# Substitutions in a nanobody designed against a ThiS family protein

The target was a ThiS family protein from Aneurinibacillus.

Target sequence: MQITIYGTQAAETMDVHLDRPHTVGAILEILLTIHPWFFQALPPERDQSTLETVLSIRTTANAPLAIDDTVTNETNLEIHFHDMI

Starting nanobody sequence: EVQLLESGGGEVQPGGSLRLSCAASGFTLEDYSMHWYRQAPGKQREWVSTIDGEYFILYASSVKGRFTISRDNAKNTLYLQMSSLRAEDTAVYYCAKADILKGTLEISYYWGQGTLVTVKP

The two are predicted to dock like this:
Amino acid sequence: MQITIYGTQAAETMDVHLDRPHTVGAILEILLTIHPWFFQALPPERDQSTLETVLSIRTTANAPLAIDDTVTNETNLEIHFHDMI
Amino acid sequence: EVQLLESGGGEVQPGGSLRLSCAASGFTLEDYSMHWYRQAPGKQREWVSTIDGEYFILYASSVKGRFTISRDNAKNTLYLQMSSLRAEDTAVYYCAKADILKGTLEISYYWGQGTLVTVKP
Repeated sequence: MQITIYGTQAAETMDVHLDRPHTVGAILEILLTIHPWFFQALPPERDQSTLETVLSIRTTANAPLAIDDTVTNETNLEIHFHDMI
Repeated sequence: EVQLLESGGGEVQPGGSLRLSCAASGFTLEDYSMHWYRQAPGKQREWVSTIDGEYFILYASSVKGRFTISRDNAKNTLYLQMSSLRAEDTAVYYCAKADILKGTLEISYYWGQGTLVTVKP
């Protein structure tokens, strides 16, 4: 699967290999440890409603995903930070 | 005390292979997400690969298909098998343990000393 992170700077893309389905939330937990700048952009609380005010997550087919939704190696993710400006 | 000790770096020709090791002490490596980073001269430290559990594995696009992350839980050791090496892979390679404090976004990084990989032009 491919994950693309969009922010106010150039997009970052990574290739991910999953042997099993994982939730969107599990993927976000790992991304927080990988990208320190990504960590600094998030609020201290990581609940679903708070995260949705800062970012949206969808497939490359523009299907929205929630933190509890399951993704596979066939899923290509886009994480869009909501830059209010 | 958490310690991470990288080894296995060296000089190699383009297209060559190396295996890096990271011996961990002070924690059970299997219980955490473990990472490889690299830093080329004059550049920022860059994420390379992550392993969490046996089957949750991520690679940077630049190394996918060429690098393989793995671990040996009995030896408490993380590995990075590198193949098809290119000049742009020249860097100091670091293993890392990242701890997220429950209920916060605070992260504590533990770094090894690094091991130098040089791919000759």

All structures and binding effects described here were computed, and none was measured.

Mutant 1. L58V shortened a CDR2 leucine that lay against target V16 and I30. Against the starting sequence, the first working design, it likely lost on binding. The mutant could not be placed reliably on the target, so contacts offered no explanation.

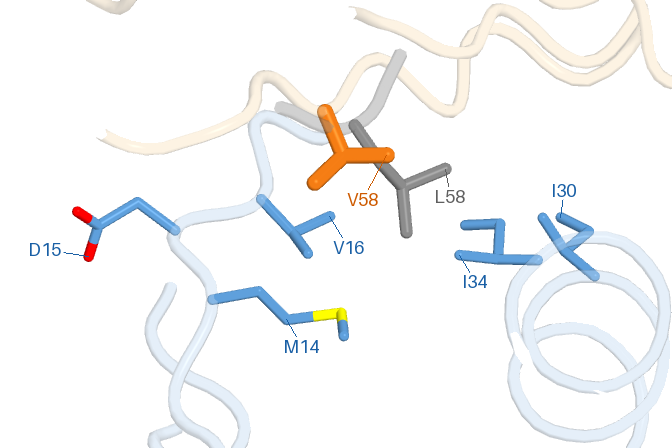
L58V with target M14, V16, I30 and I34, showing the old side chain in gray, the new in orange and the target in blue. Throughout, dashed lines are the polar contacts of just the one model drawn; the description keeps to bonds found in a majority of the models.

Mutant 2. I57Q (CDR2) and I107L (CDR3) replaced residues that grazed target H17 and target L32 and T33, respectively. According to the prediction, the mutant bound about as well as the working design, which was retained. Q57 remained peripheral, while L107 met target P36 and F39 without evident benefit.

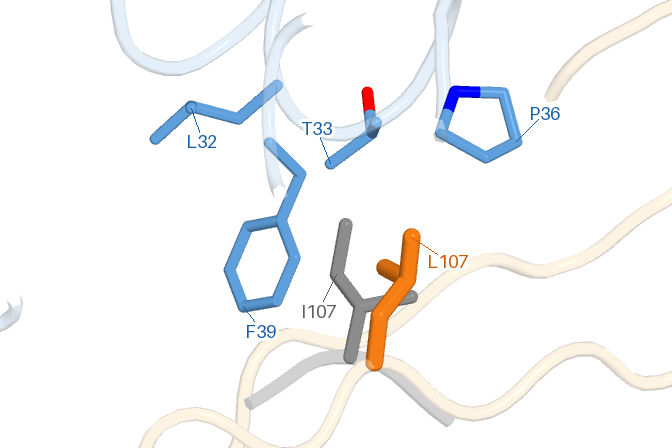
I107L with target L32, T33, P36 and F39.

Mutant 3. F56N put a small amide in place of a CDR2 ring that touched target H22, A26, I27 and I30. It seemed to leave predicted affinity higher and was carried forward. N56 hydrogen-bonded to target R20 and H22, and the binder's I57 backbone also bonded to H22. This polar target loop probably suited a hydrogen-bonding partner better than a hydrophobic one.

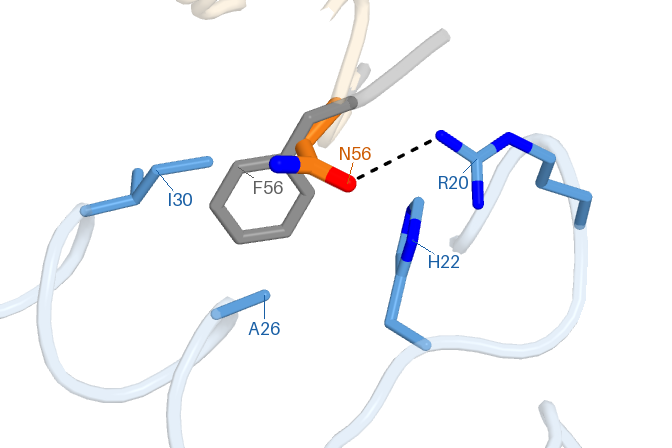
F56N with target R20, H22, A26 and I30, the old binder superposed on the new pose.

Mutant 4. L58F enlarged the CDR2 leucine, which now rested on target L18 and I30. Scored against the working design, its predicted binding was judged worse. F58 added target H22, but the bonds from binder I57 to H22 and from binder S61 to the target D15 backbone disappeared. In this pose, the ring may have disturbed its neighbours.

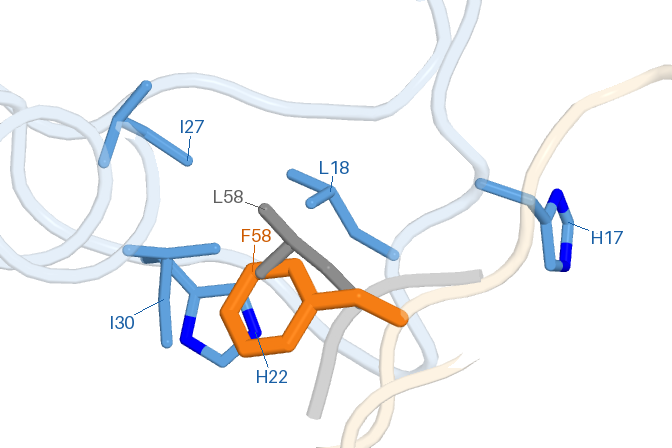
L58F with target L18, H22, I27 and I30.

Mutant 5. I57L in CDR2 accompanied E106R, I107V and Y109H in CDR3. I57 had bonded to target D19 and H22, E106 and I107 lay by target F39, and Y109 engaged target T33 and P36. Against the working design, the combination likely lost on binding. R106 reached target P44, V107 met target L32, and H109 preserved the tyrosine's contacts. Binder positions 56 and 57 both lost their bonds to target H22, a possible cost that could not be traced to one substitution.

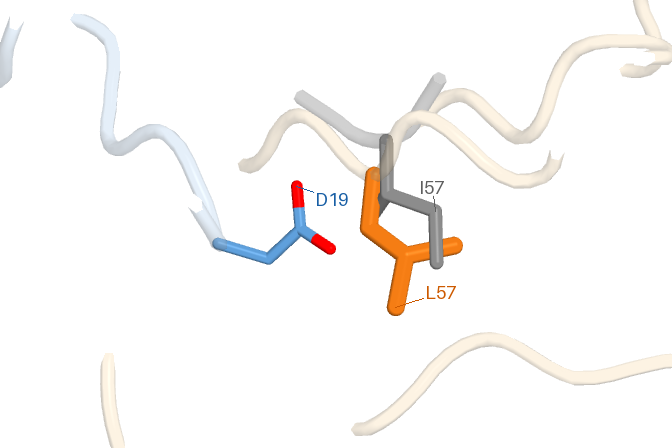
I57L with target D19.

Mutant 6. I100R and L105W altered CDR3, where I100 touched target T33 and F39 and L105 skimmed target F39, Q40, L42 and R46. According to the prediction, the mutant bound worse than the working design. R100 formed a salt bridge with target E29, and W105 lay among target L32, L42, R46 and L51. Lost CDR2 hydrogen bonds to target R20 and H22 perhaps outweighed these gains.

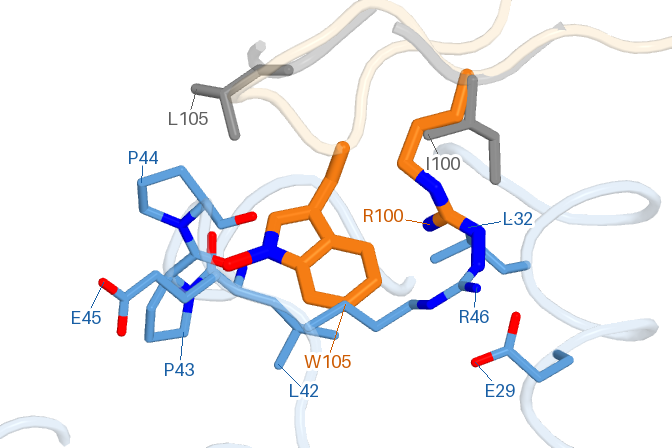
L105W and I100R with target E29, L32, L42 and R46.

Mutant 7. Y55G and L58F in CDR2 were combined with L105W. The Y55 backbone had bonded to target R20, L58 touched target L18 and I30, and L105 sat loosely by target L42 and R46. The set seemed to leave predicted affinity lower. F58 reached target V16 and I34 and W105 bonded to the target P43 backbone, but G55 made no stable contact and binder I57 lost bonds to target D19 and H22. Glycine may have made CDR2 too flexible.

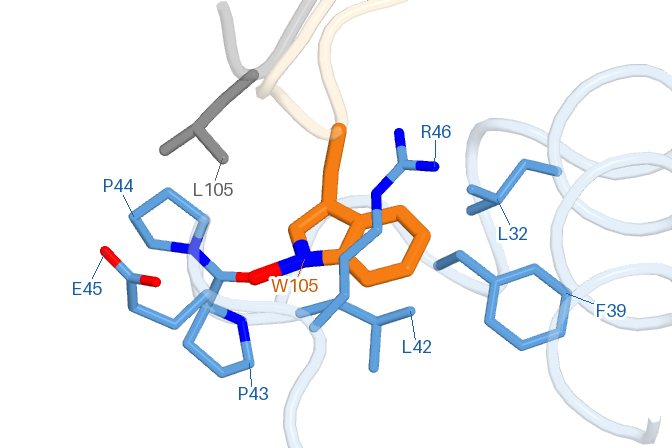
L105W with target L32, L42, P43, P44 and R46, the old binder superposed on the new pose.

Mutant 8. L58F and L105W were next joined by I107V, at a CDR3 residue touching target F39; the leucines began with the contacts just described. Compared with the working design, predicted binding was judged better, and all three were kept. The pose shifted, placing F58 against target M14, V16, I30 and I34, and V107 against target L32 and T33. W105 nestled among target L32, F39, L42, P44, R46 and L51, and binder Y37 bonded to the target backbone at T33 and I34. Because L58F alone had fared worse, the ring probably filled its hydrophobic patch to advantage only in a suitable context.

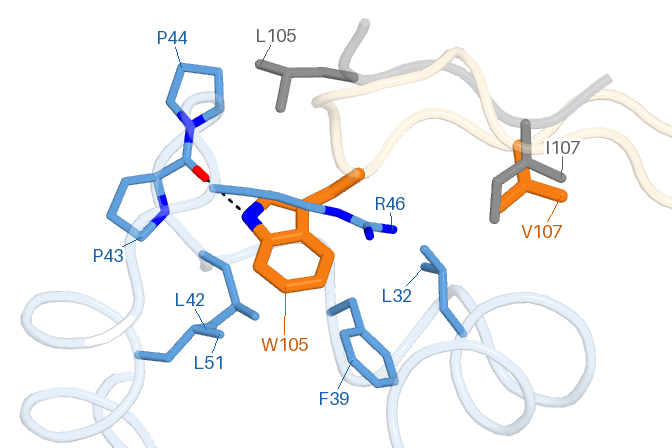
L105W and I107V with target L32, F39, L42, R46 and L51, the old binder superposed on the new pose.

Mutant 9. S33D changed a CDR1 serine that brushed target I30 and T33, and E106R reversed a CDR3 charge that had no lasting contact. Against the working design, the pair likely won on binding and was adopted. D33 hydrogen-bonded to target T33, while R106 bonded to the target L42 backbone and leaned on P44. Binder G103 and W105 gained backbone bonds to target R46 and P44, suggesting closer pairing of the two loops, although neither substitution was tested alone.

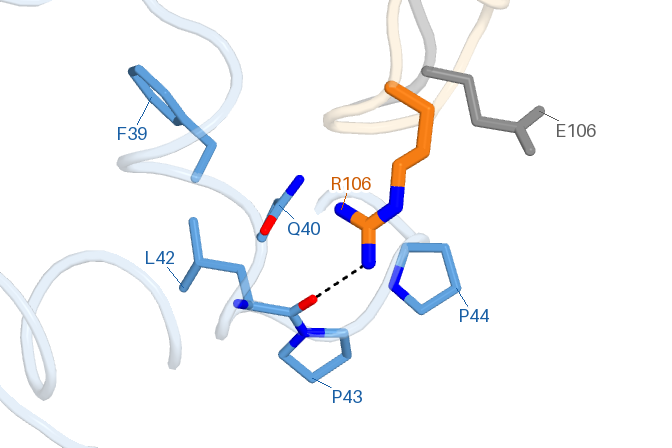
E106R with target F39, L42, P43 and P44.

Mutant 10. E54D and F58L in CDR2 came with G103R and T104I in CDR3. E54 had formed a salt bridge with target R20, F58 covered the hydrophobic patch around target I34, and the G103 and T104 backbones bonded to target R46. The mutant was predicted to bind far worse than the working design. The pose moved, D54 held target R20 through its backbone, L58 fell back to target L18 and I30, and R103 and I104 disengaged. Weakening both loops together plausibly explained the large loss.

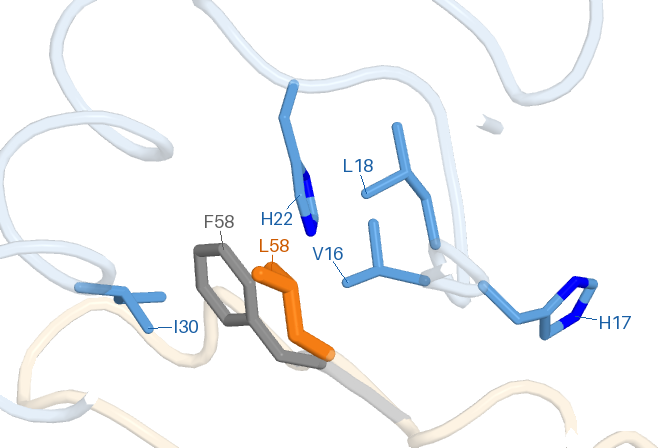
F58L with target V16, L18 and I30, the old binder superposed on the new pose.

Mutant 11. D33Q replaced the CDR1 partner of target T33, while G103L, T104S and R106H replaced CDR3 residues holding target L42, P44 and R46. Together they appeared to leave computed affinity lower. Q33 still bonded to target T33, but none of the new CDR3 residues kept a stable contact, and binder W105 lost its backbone bond to target P44. Loosening of CDR3 was the likelier cause.

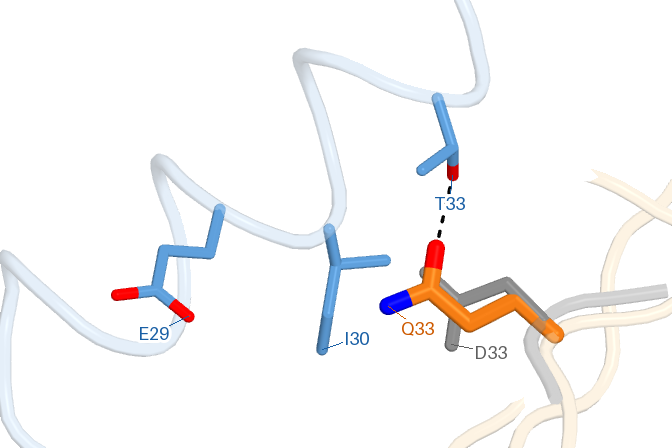
D33Q with target E29, I30 and T33.

Mutant 12. E54D shortened the CDR2 partner of target R20, and I100R replaced a CDR3 residue lying on target L32 and T33. Set against the working design, modelled binding was judged worse. D54 kept the salt bridge and R100 added one to target E29. However, binder F58 lost target M14 and binder R106 lost target P44, so the added charge pair may have come at the expense of fit elsewhere.

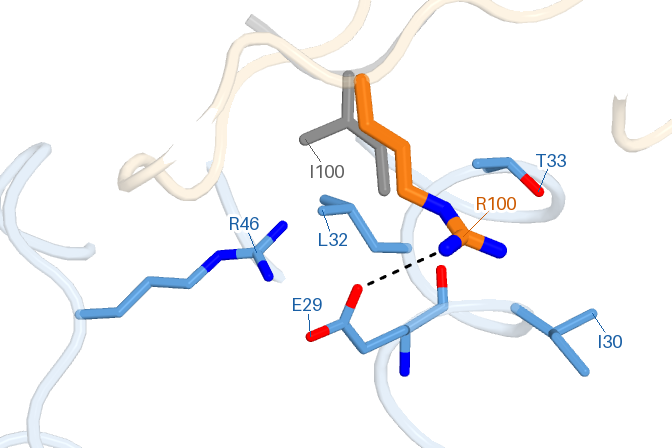
I100R with target E29, L32, T33 and R46.

Mutant 13. R106T and Y109F both lay in CDR3, where R106 and Y109 bonded to the target backbone at L42 and T33, respectively. Against the working design, the pair likely lost heavily on binding. T106 found no steady partner, and binder G103 lost its bond to target R46. F109 stayed on target P36 but, lacking a hydroxyl, no longer bonded to T33. These bonds probably mattered, though their shares could not be separated.

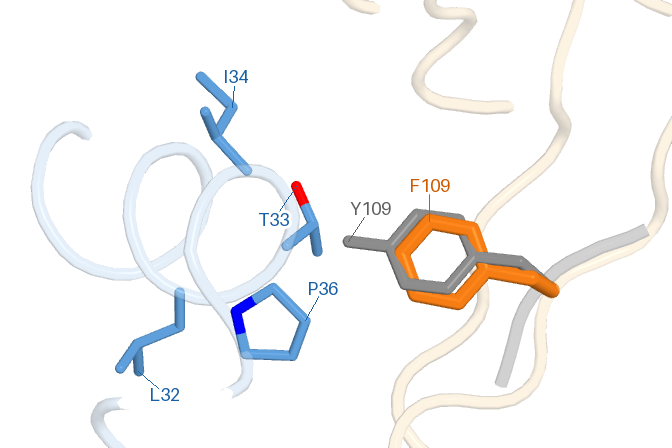
Y109F with target L32, T33, I34 and P36.

Mutant 14. I100R alone replaced the CDR3 isoleucine on target L32 and T33. According to the prediction, binding differed little from that of the working design, which was retained. R100 kept target T33 and exchanged L32 for contact and a backbone bond with target E29, apparently an even trade. By comparison, E54D was the probable liability in mutant 12.

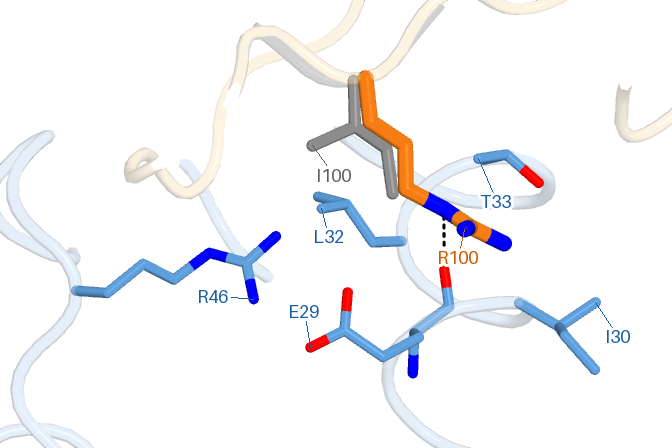
I100R with target E29, I30, L32 and T33.

Mutant 15. D52S in CDR2 was combined with I100R, L101D and Y109H in CDR3. D52 had grazed target I30, I100 touched target L32 and T33, L101 had no regular partner, and Y109 engaged target T33 and P36. The set seemed to leave predicted affinity higher and became the working design. S52 settled against target I30, and binder residues 54 to 56 gained hydrogen bonds to target D19. H109 preserved the tyrosine's contacts. R100 bonded to the target E29 backbone but approached target R46, a repulsion that D101 may have softened. Closer seating of CDR2 possibly helped, but no single substitution could be credited.

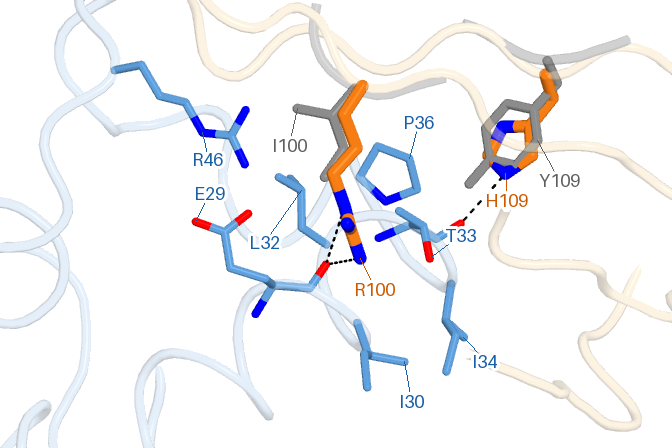
I100R and Y109H with target E29, T33, P36 and R46.

Mutant 16. T50L and F58V in CDR2 accompanied D101T and W105Y in CDR3. T50 and F58 had shared target I34, D101 skirted target R46, and W105 spanned target L32, L42, R46 to Q48 and L51. The prediction had this mutant binding far worse than the working design. In a shifted pose, L50 and V58 touched target I30 but not I34, T101 was free, and Y105 lost target L32, D47 and Q48. The smaller residues at 58 and 105 probably underfilled both sites.

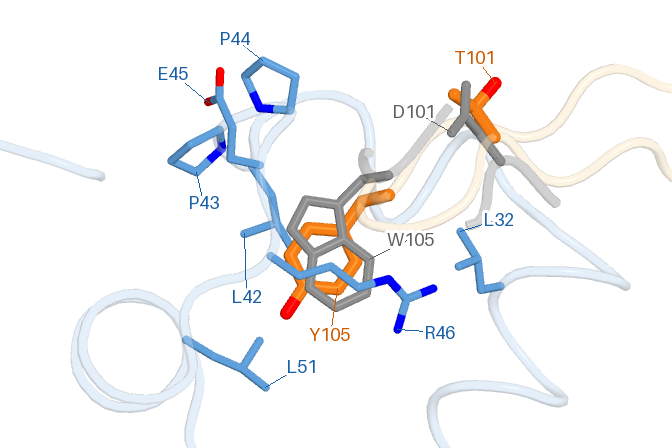
W105Y and D101T with target L32, L42, P44, R46 and L51.

Mutant 17. T50S and F58S trimmed CDR2, where T50 touched target I34 and F58 covered target V16, I30 and I34. Relative to the working design, computed binding was judged far worse. S50 held its contact, but S58 kept only target V16, and binder H35 lost its bond to target T33. A small polar residue at 58 presumably left the hydrophobic patch poorly covered.

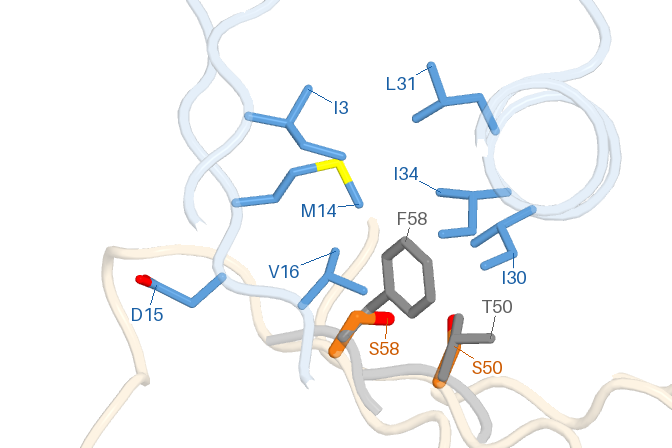
F58S and T50S with target M14, V16, I30 and I34.

Mutant 18. S52D restored a CDR2 aspartate where serine touched target I30, and F58I replaced the ring on target V16, I30 and I34. Against the working design, the pair likely lost on binding. D52 still touched target I30, whereas I58 traded target I34 for L18 and H22. Binder T50 also lost target I34, and binder E54 its bond to target D19, suggesting that either substitution, or both, unseated CDR2.

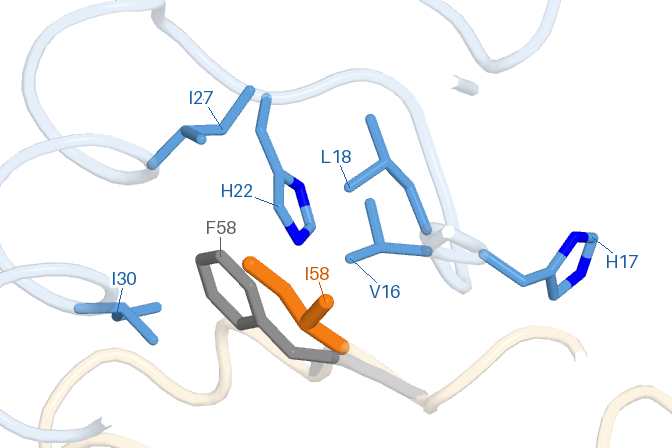
F58I with target V16, L18, H22 and I30, the old binder superposed on the new pose.

The best design overall was mutant 15, carrying S33D, D52S, F56N, L58F, I100R, L101D, L105W, E106R, I107V and Y109H. It was predicted to bind far better than the starting nanobody, with a confidently modelled interface.

Final sequence: EVQLLESGGGEVQPGGSLRLSCAASGFTLEDYDMHWYRQAPGKQREWVSTISGEYNIFYASSVKGRFTISRDNAKNTLYLQMSSLRAEDTAVYYCAKADRDKGTWRVSHYWGQGTLVTVKP

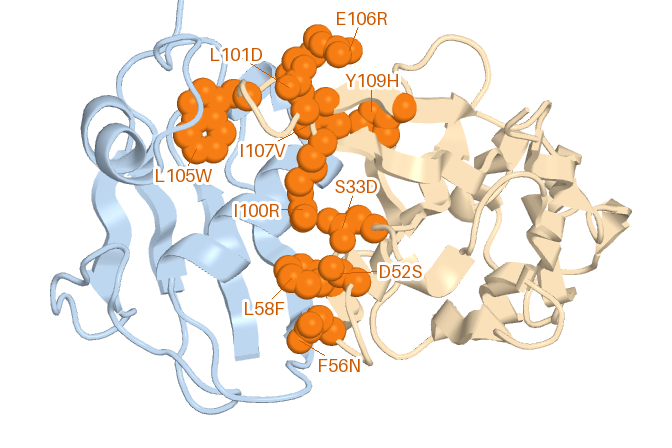
The final complex, with the target pale blue, the binder pale orange and side chains that differ from the start as orange spheres.

The predictions favored two aromatic anchors surrounded by hydrogen bonds. Binder F58 covered target V16, I30 and I34, supported by binder W47 and T50, while binder W105 lay between target L32 and the stretch from L42 to L51. Both paid off only in combination, entering with V107 and a shift in pose. Target T33 was ringed by hydrogen bonds from binder D33, H35, Y37 and position 109, where tyrosine or histidine supplied a donor. At the edges, the predictions favored small polar residues at binder 52 and 56, with N56 facing target D19 and H22, and binder G103, T104 and R106 along the target loop from L42 to R46. Position 100 accepted isoleucine or arginine.

The predictions disfavored mutants that shrank either anchor, removed the donor at 109, put bulky residues at 103, shortened E54 or placed glycine at 55, although most of this evidence came from combined substitutions. A new salt bridge or added bulk was generally not enough to raise predicted affinity unless the rest of the interface accommodated it.